User: The target is a LuxR C-terminal-related transcriptional regulator from Niveibacterium.

Target sequence: MHPACEVIATDTAPRAVLTAREQQVLNAVMRGERNREIAQALQISVKTVEHHRATLMRKAGARTAADLAARVLSGRLRIVTNKPVVT

Starting binder: SPSRPVILTMRVGDDYTLLVLARETVLPGSIRYRVERAAVLSNAGVYNFEAKMTFTVKKSDSRREIRRKIREALRILFEKEMEEIRKAEAQ

Folding the sequences together gives this model.
Amino acid sequence: MHPACEVIATDTAPRAVLTAREQQVLNAVMRGERNREIAQALQISVKTVEHHRATLMRKAGARTAADLAARVLSGRLRIVTNKPVVT
Amino acid sequence: SPSRPVILTMRVGDDYTLLVLARETVLPGSIRYRVERAAVLSNAGVYNFEAKMTFTVKKSDSRREIRRKIREALRILFEKEMEEIRKAEAQ
């Protein structure tokens, strides 16, 4: 199990926040899975995968899978956890 | 002599993806890779880490052999980092 990583650094650049579903799509895209394979694995329609992928790419500021990989490696993507925020 | 950044990727099992940012340096007879940063991805999230690992492949190796050597180096990196994660989770 990998903990969700949220890197809060001194830099001021905005960070993209991914939903849990977008994280699942991110991992599948980085593994090279095609939209049909992703849809089967997540038990959703291909059209829904396309929507999540488009939203993910926009949040990451990525035009290609290579751009997406670079954003992941920069630490500028964070994952929404299931735990509620406590005041 | 000059190096360039490259991104290396590897599937690990059914659940994980390793991404690596490395510097590629072309040398006489060989290519050296120096890992700078990495990320392990799963359905649960992204884990970024820094790593110091250097490895070399021969230019005389076939493309298949070069890919195999790169994958072996990345597997070593992944296994080392996963062991650290398992230790942290065992608390």
């Amino acid at each position: 199990m990998h903990p969700a990583c949220e890197v809060i650094a001194t830099d001021t650049a905005p960070r993209a926040v991914l939903t849990a579903r977008e994280q699942q799509v991110l991992n599948a895209v980085m593994r090279g899975e095609r939209n049909r394979e992703i849809a089967q694995a997540l038990q959703i329609s291909v059209k829904t995968v396309e929507h999540h992928r488009a939203t993910l790419m926009r949040k990451a500021g990525a035009r290609t899978a290579a751009d997406l990989a670079a954003r992941v490696l920069s630490g500028r993507l964070r994952i929404v956890t299931n735990k509620p925020v406590v005041t | 002599s000059p190096s360039r950044p490259v991104i290396l990727t590897m599937r690990v099992g059914d659940d994980y993806t390793l991404l690596v940012l490395a510097r590629e340096t072309v040398l006489p007879g060989s290519i050296r890779y120096r890992v700078e940063r990495a990320a392990v991805l799963s359905n649960a999230g992204v884990y970024n880490f820094e790593a110091k690992m250097t490895f070399t492949v021969k230019k005389s190796d076939s493309r298949r052999e070069i890919r195999r050597k790169i994958r072996e180096a990345l597997r070593i990196l992944f296994e080392k980092e996963m062991e650290e994660i398992r230790k942290a989770e065992a608390q």

Advisor: Every structure and outcome here is a computed prediction, untested by experiment.

User: Does N43L hurt the predicted binding?

Advisor: No, it helps. The binder's loop residue N43 touches target Q24 and hydrogen-bonds to N27. Leucine keeps the Q24 contact and gives up that bond, while its backbone bonds to target T81. The binder shifts, and its T9 engages target M30 and R31, so the gain may come from the new seating. This becomes the best design so far.

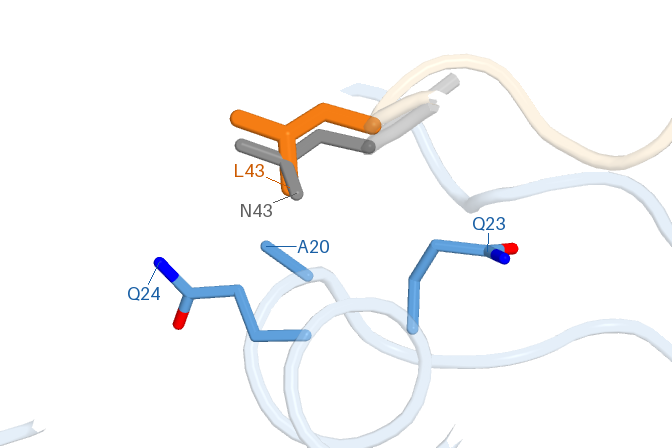
N43L near target Q23 and Q24, with the old side chain gray, the new one orange and target residues blue. In every panel, a dashed line is a polar contact in that particular model; some don't hold up in repeat predictions, and the text doesn't count them.

User: Is L19Q+V20D+R37D predicted to be a stronger binder?

Advisor: No, far weaker, with no reliable pose. Binder L19 lies against target M30, V72 and L73, V20 grazes L73, and R37 bonds to L73's backbone. Polar and acidic replacements probably suit this greasy patch poorly, though their effects can't be separated.

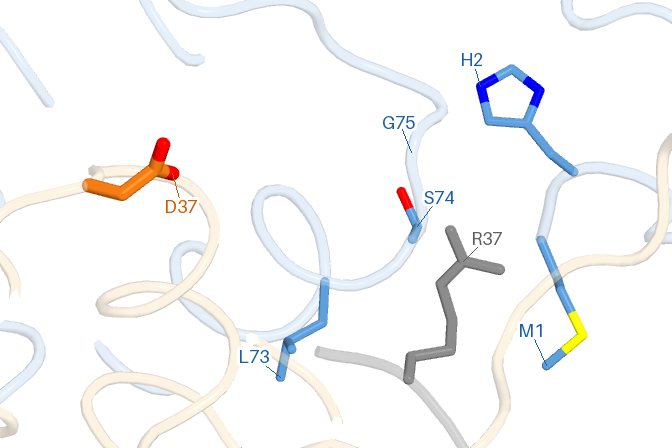
R37D overlaid on the earlier pose, near target L73, S74 and G75.

User: Is R11Y+L19T likely to strengthen binding?

Advisor: No, it probably weakens it greatly, and no dependable pose emerges. Binder R11 rests against target R31, so tyrosine would remove a repulsion between like charges. But threonine is shorter and more polar than L19 and may cover the hydrophobic patch poorly. Either change could be responsible.

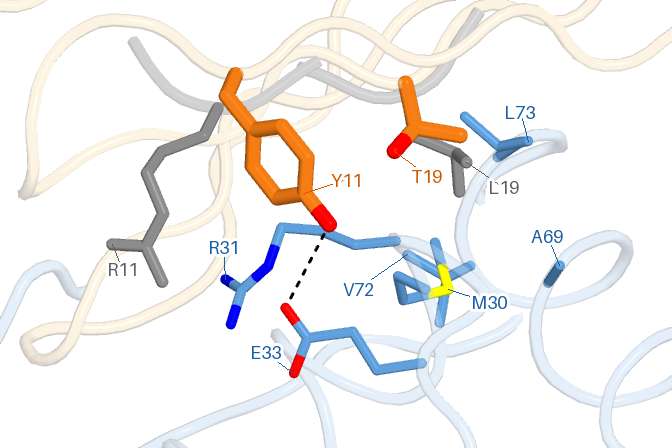
L19T and R11Y with target M30, R31, V72 and L73.

User: What is the net predicted effect of S42P+L43N+E50L?

Advisor: A net loss. Binder P42 keeps serine's backbone bond to target N27, and L50 gains contacts with target E6 and I8. However, N43 only brushes the target, and the binder's backbone bonds to target T81 and I79 are lost, which may outweigh the gains.

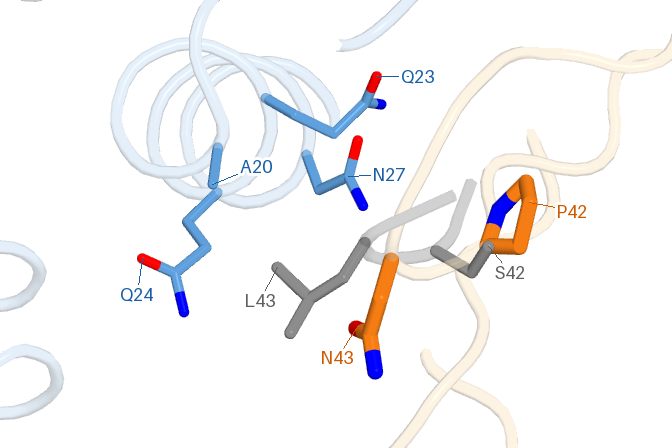
L43N and S42P near target Q23, Q24 and N27.

User: How does modelled binding shift, if at all, with V46I+E50D?

Advisor: Sharply downward. Binder V46 pairs its backbone with target I79, as neighboring strands do. Isoleucine still touches I79 but loses the pairing, and D50 loses glutamate's faint contact with target P3. The binder shifts, and its R37 stops resting on target L73 and S74.

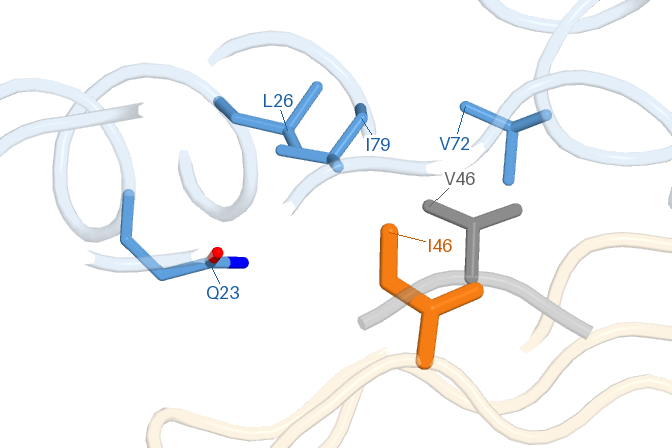
V46I among target L26, V72 and I79.

User: Does S42H+V46S hurt the predicted binding?

Advisor: Yes, it does. Binder S46 keeps the pairing with target I79 and adds a hydrogen bond, while position 42's backbone bond moves from target N27 to Q23. In the shifted pose, binder L19 leaves target V72 and R37 no longer lies against L73. The extra polar bond apparently can't compensate.

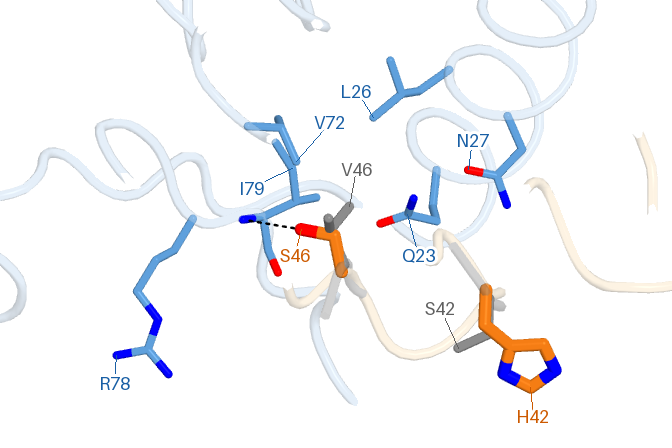
V46S and S42H near target Q23, N27 and I79.

User: Is L43F predicted to be a stronger binder?

Advisor: No, much weaker. Phenylalanine keeps the backbone bond to target T81 but loses leucine's contact with Q24, and binder A44 loses its backbone pairing with T81. The ring may be too bulky for this loop to sit properly.

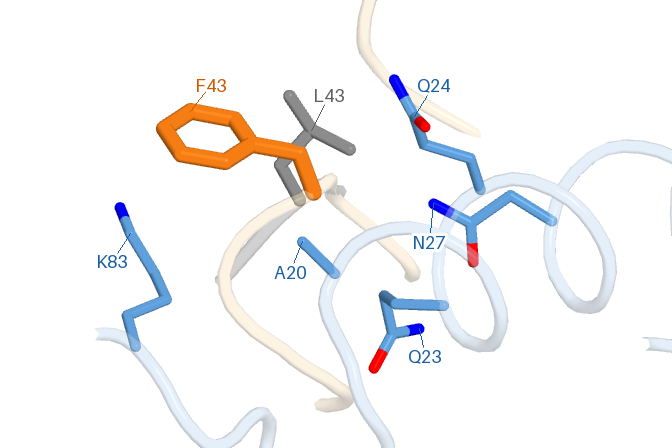
L43F near target Q23, Q24 and N27.

User: Is V20S+A38V+A39V likely to strengthen binding?

Advisor: No, it probably weakens it severely, leaving no trustworthy pose. All three binder residues only skim target L73, with A39 also near V72, so the contacts explain little. The changes may disturb the binder's own sheet.

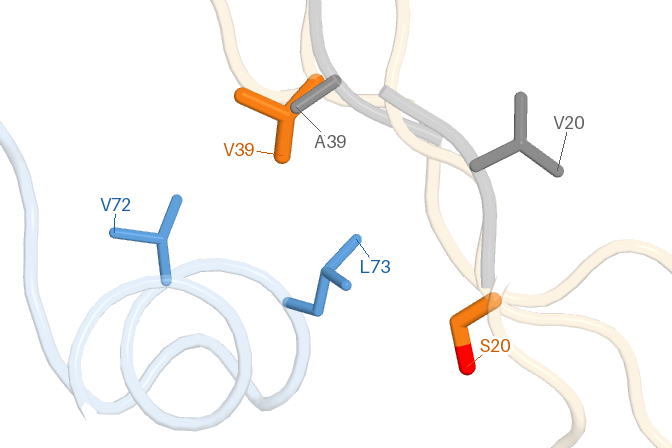
A39V and V20S near target V72 and L73.

User: What is the net predicted effect of L41S?

Advisor: A large net loss. Binder L41 nestles against target L26, N27 and M30. Serine instead hydrogen-bonds to target Q23 and N27, and the pose shifts. This lone change suggests that the site needs nonpolar bulk more than hydrogen bonds.

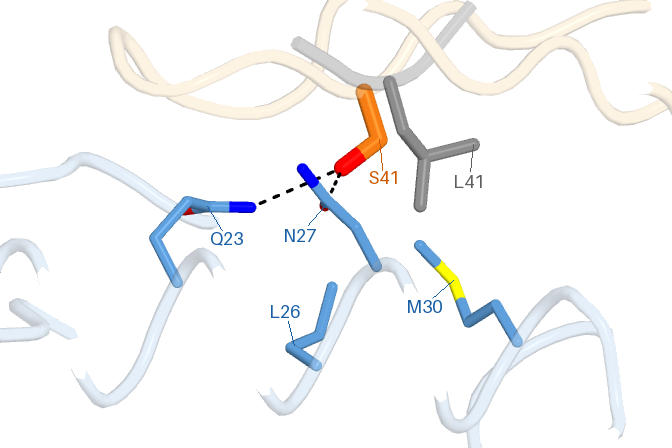
L41S among target Q23, L26, N27 and M30.

User: How does modelled binding shift with R37I?

Advisor: Steeply downward, with no reliable pose. Binder R37 lies along target L73 and S74 and hydrogen-bonds to L73's backbone. Isoleucine has neither the reach nor a side-chain donor, which probably explains the loss.

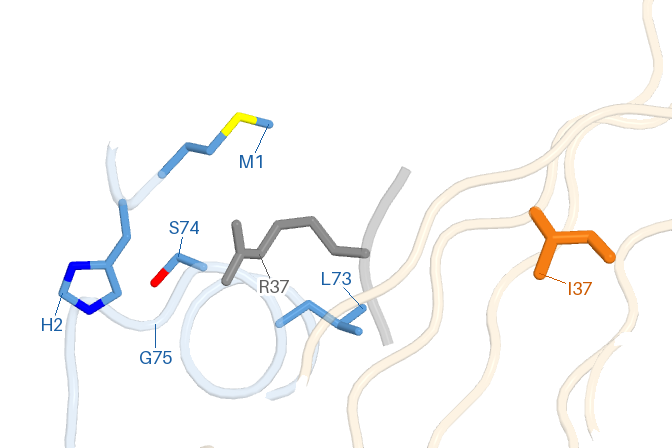
R37I overlaid on the earlier pose, near target L73, S74 and G75.

User: Does I7A+A44R+E50M hurt the predicted binding?

Advisor: Yes, badly, and the binder finds no convincing placement. Alanine trims binder I7, which touches target L73, and arginine may crowd the loop where A44 bonds to target T81. Binder E50 only grazes target P3. No single change can be blamed.

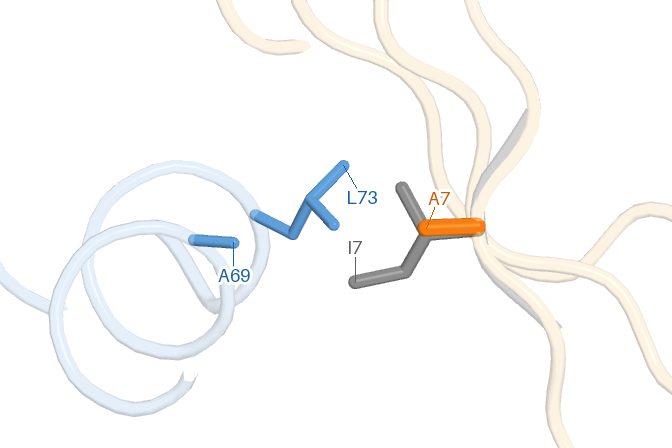
I7A overlaid on the earlier pose, near target A69 and L73.

User: Is N48W predicted to be a stronger binder?

Advisor: No, far weaker, without a dependable pose. Binder N48 hydrogen-bonds to the backbone of target V72 and L73 and sits against G75. Tryptophan probably can't fit there or reproduce the small amide's bonds.

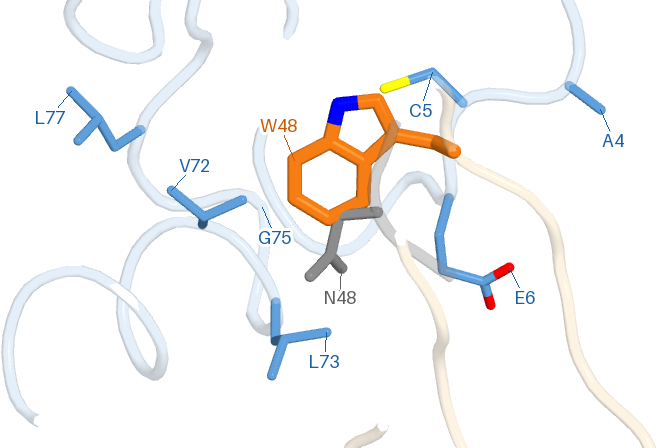
N48W near target V72, L73 and G75.

User: Is R37V+A44S likely to strengthen binding?

Advisor: No, it probably weakens it greatly, again with no credible pose. Valine, like isoleucine, can't make binder R37's bond to target L73. That could be enough, so the effect of serine beside target T81 stays unknown.

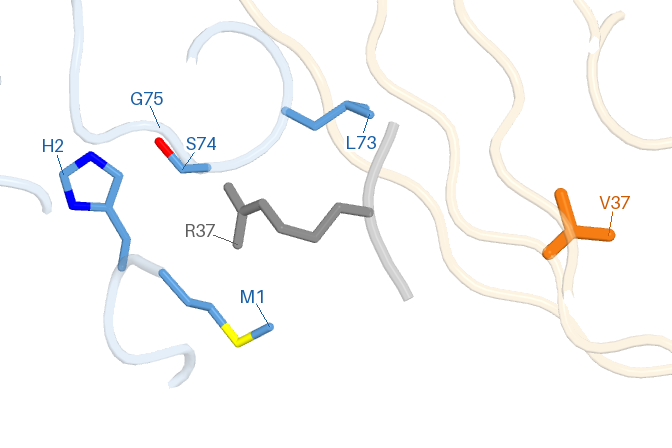
R37V overlaid on the earlier pose, near target L73, S74 and G75.

User: What is the net predicted effect of S30T+E81A?

Advisor: A large net loss. Neither binder residue has steady target contact beforehand, and A81 only brushes target V7. Binder L43 and A44 lose their bonds to target T81, but the local contacts don't explain why.

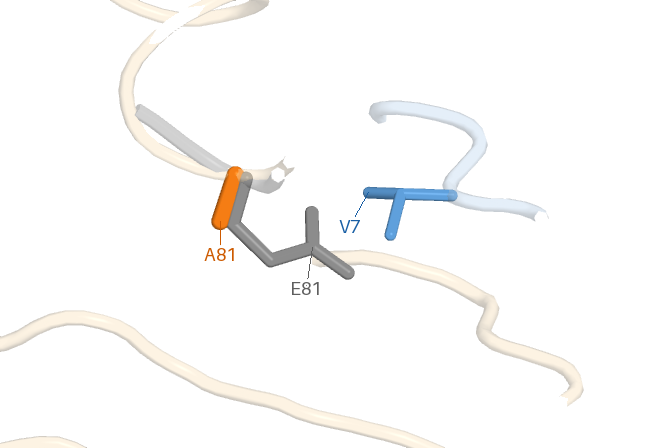
E81A near target V7, with the old binder overlaid on the new pose.

User: How does modelled binding shift with V26E+A88R?

Advisor: Upward. Neither binder position holds the target before or after. The pose shifts and binder R11 forms a salt bridge with target E33, but several weaker candidates have that bridge too, so the contacts leave the gain unexplained. Both changes join the best design so far.

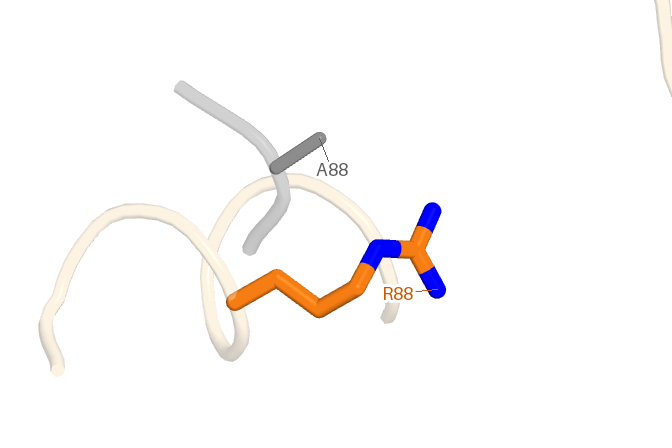
A88R, with no target residue close enough to draw.

User: Does I7V+R11K+F78I hurt the predicted binding?

Advisor: No, it helps. Binder V7 still touches target L73. K11 stays against target R31 without the close like-charge contact, though the E33 bridge goes. Binder I78 newly grazes target C5, while N48 pairs with target I8 and F49 meets C5. This wider contact may explain the gain, even as binder L43 leaves target Q24. No change earns the credit alone, and all three carry forward.

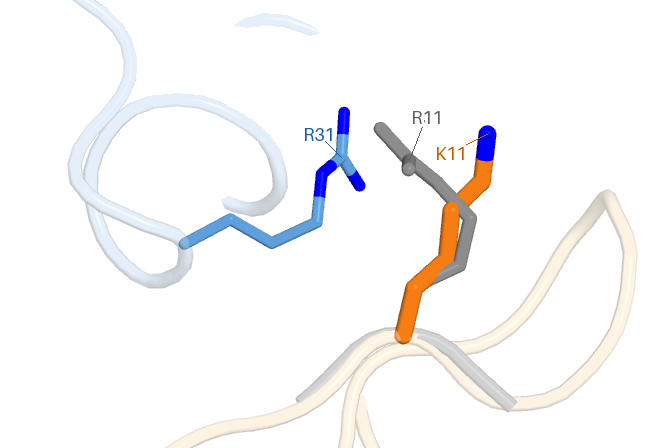
R11K beside target R31, with the old binder overlaid on the new pose.

User: Is K11Y+F49H+A51L predicted to be a stronger binder?

Advisor: No, much weaker. Binder Y11 keeps the contact with target R31. But F49 covers target C5, E6 and V7, and the smaller, more polar histidine doesn't; L51 also loses alanine's light touch on target A4 and C5. The binder shifts, plausibly because it loses hold of this strand.

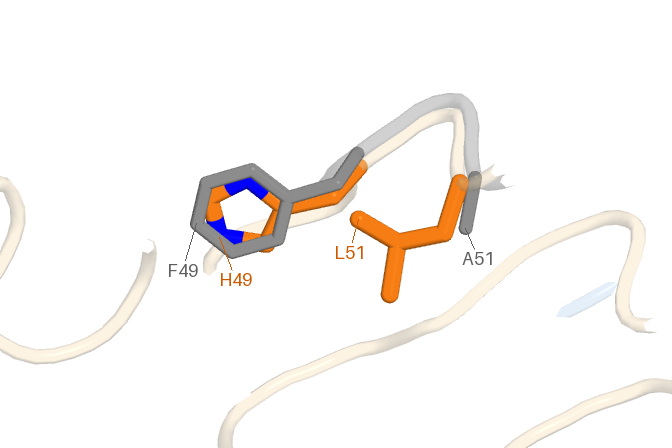
F49H and A51L, with no target residue close enough to draw.

User: Is I78V likely to strengthen binding?

Advisor: No, it probably weakens it. Binder I78 just reaches target C5, and the shorter valine doesn't. Binder N48 also loses target I8, and L41 loses target V72, suggesting that the extra carbon supports the interface indirectly.

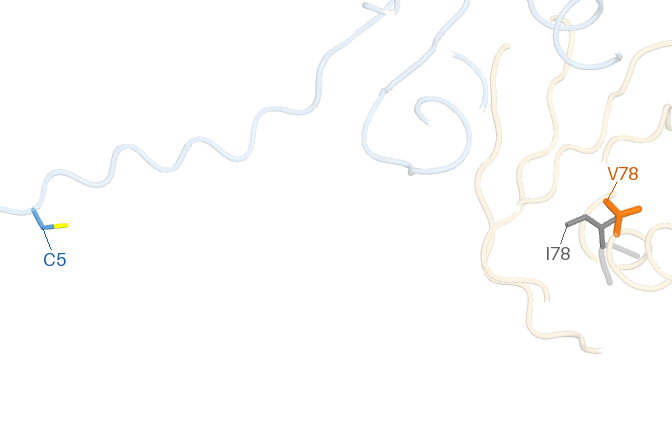
I78V near target C5.

User: Which design is best overall?

Advisor: The one carrying I7V+R11K+V26E+N43L+F78I+A88R. It is predicted to bind far better than the start, with a confidently modelled interface.

Final binder: SPSRPVVLTMKVGDDYTLLVLARETELPGSIRYRVERAAVLSLAGVYNFEAKMTFTVKKSDSRREIRRKIREALRILIEKEMEEIRKREAQ

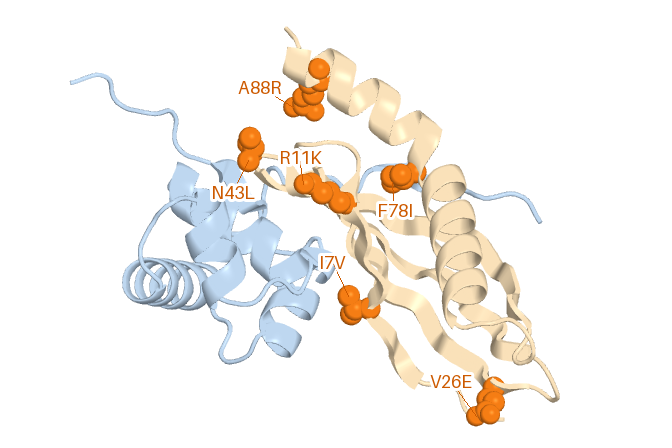
The final complex, with the target pale blue, the binder pale orange and side chains that differ from the start as orange spheres.

User: What does this target want from a binder?

Advisor: The predictions favor nonpolar cover for target L26, M30, V72 and L73, supplied by binder L41 and L19 with V7 alongside. Single changes support leucine at 41, a long hydrogen-bonding arginine at 37 and a small amide at 48, the last two beside the end of the target helix containing L73. The evidence for L19 comes only from combined changes.

They also favor backbone pairing, from binder A44 and V46 to target T81 and I79, and from binder N48, E50 and K52 to target I8, E6 and A4. Leucine at 43 and isoleucine at 78 appear to support this arrangement, while F49 covers target C5 to V7. Binder T9, K11 and T17 surround target R31.

The changes to avoid, by these predictions, are large aromatics at 43 or 48, short branched residues at 37, valine at 78, and trading nonpolar contact at 41 for hydrogen bonds.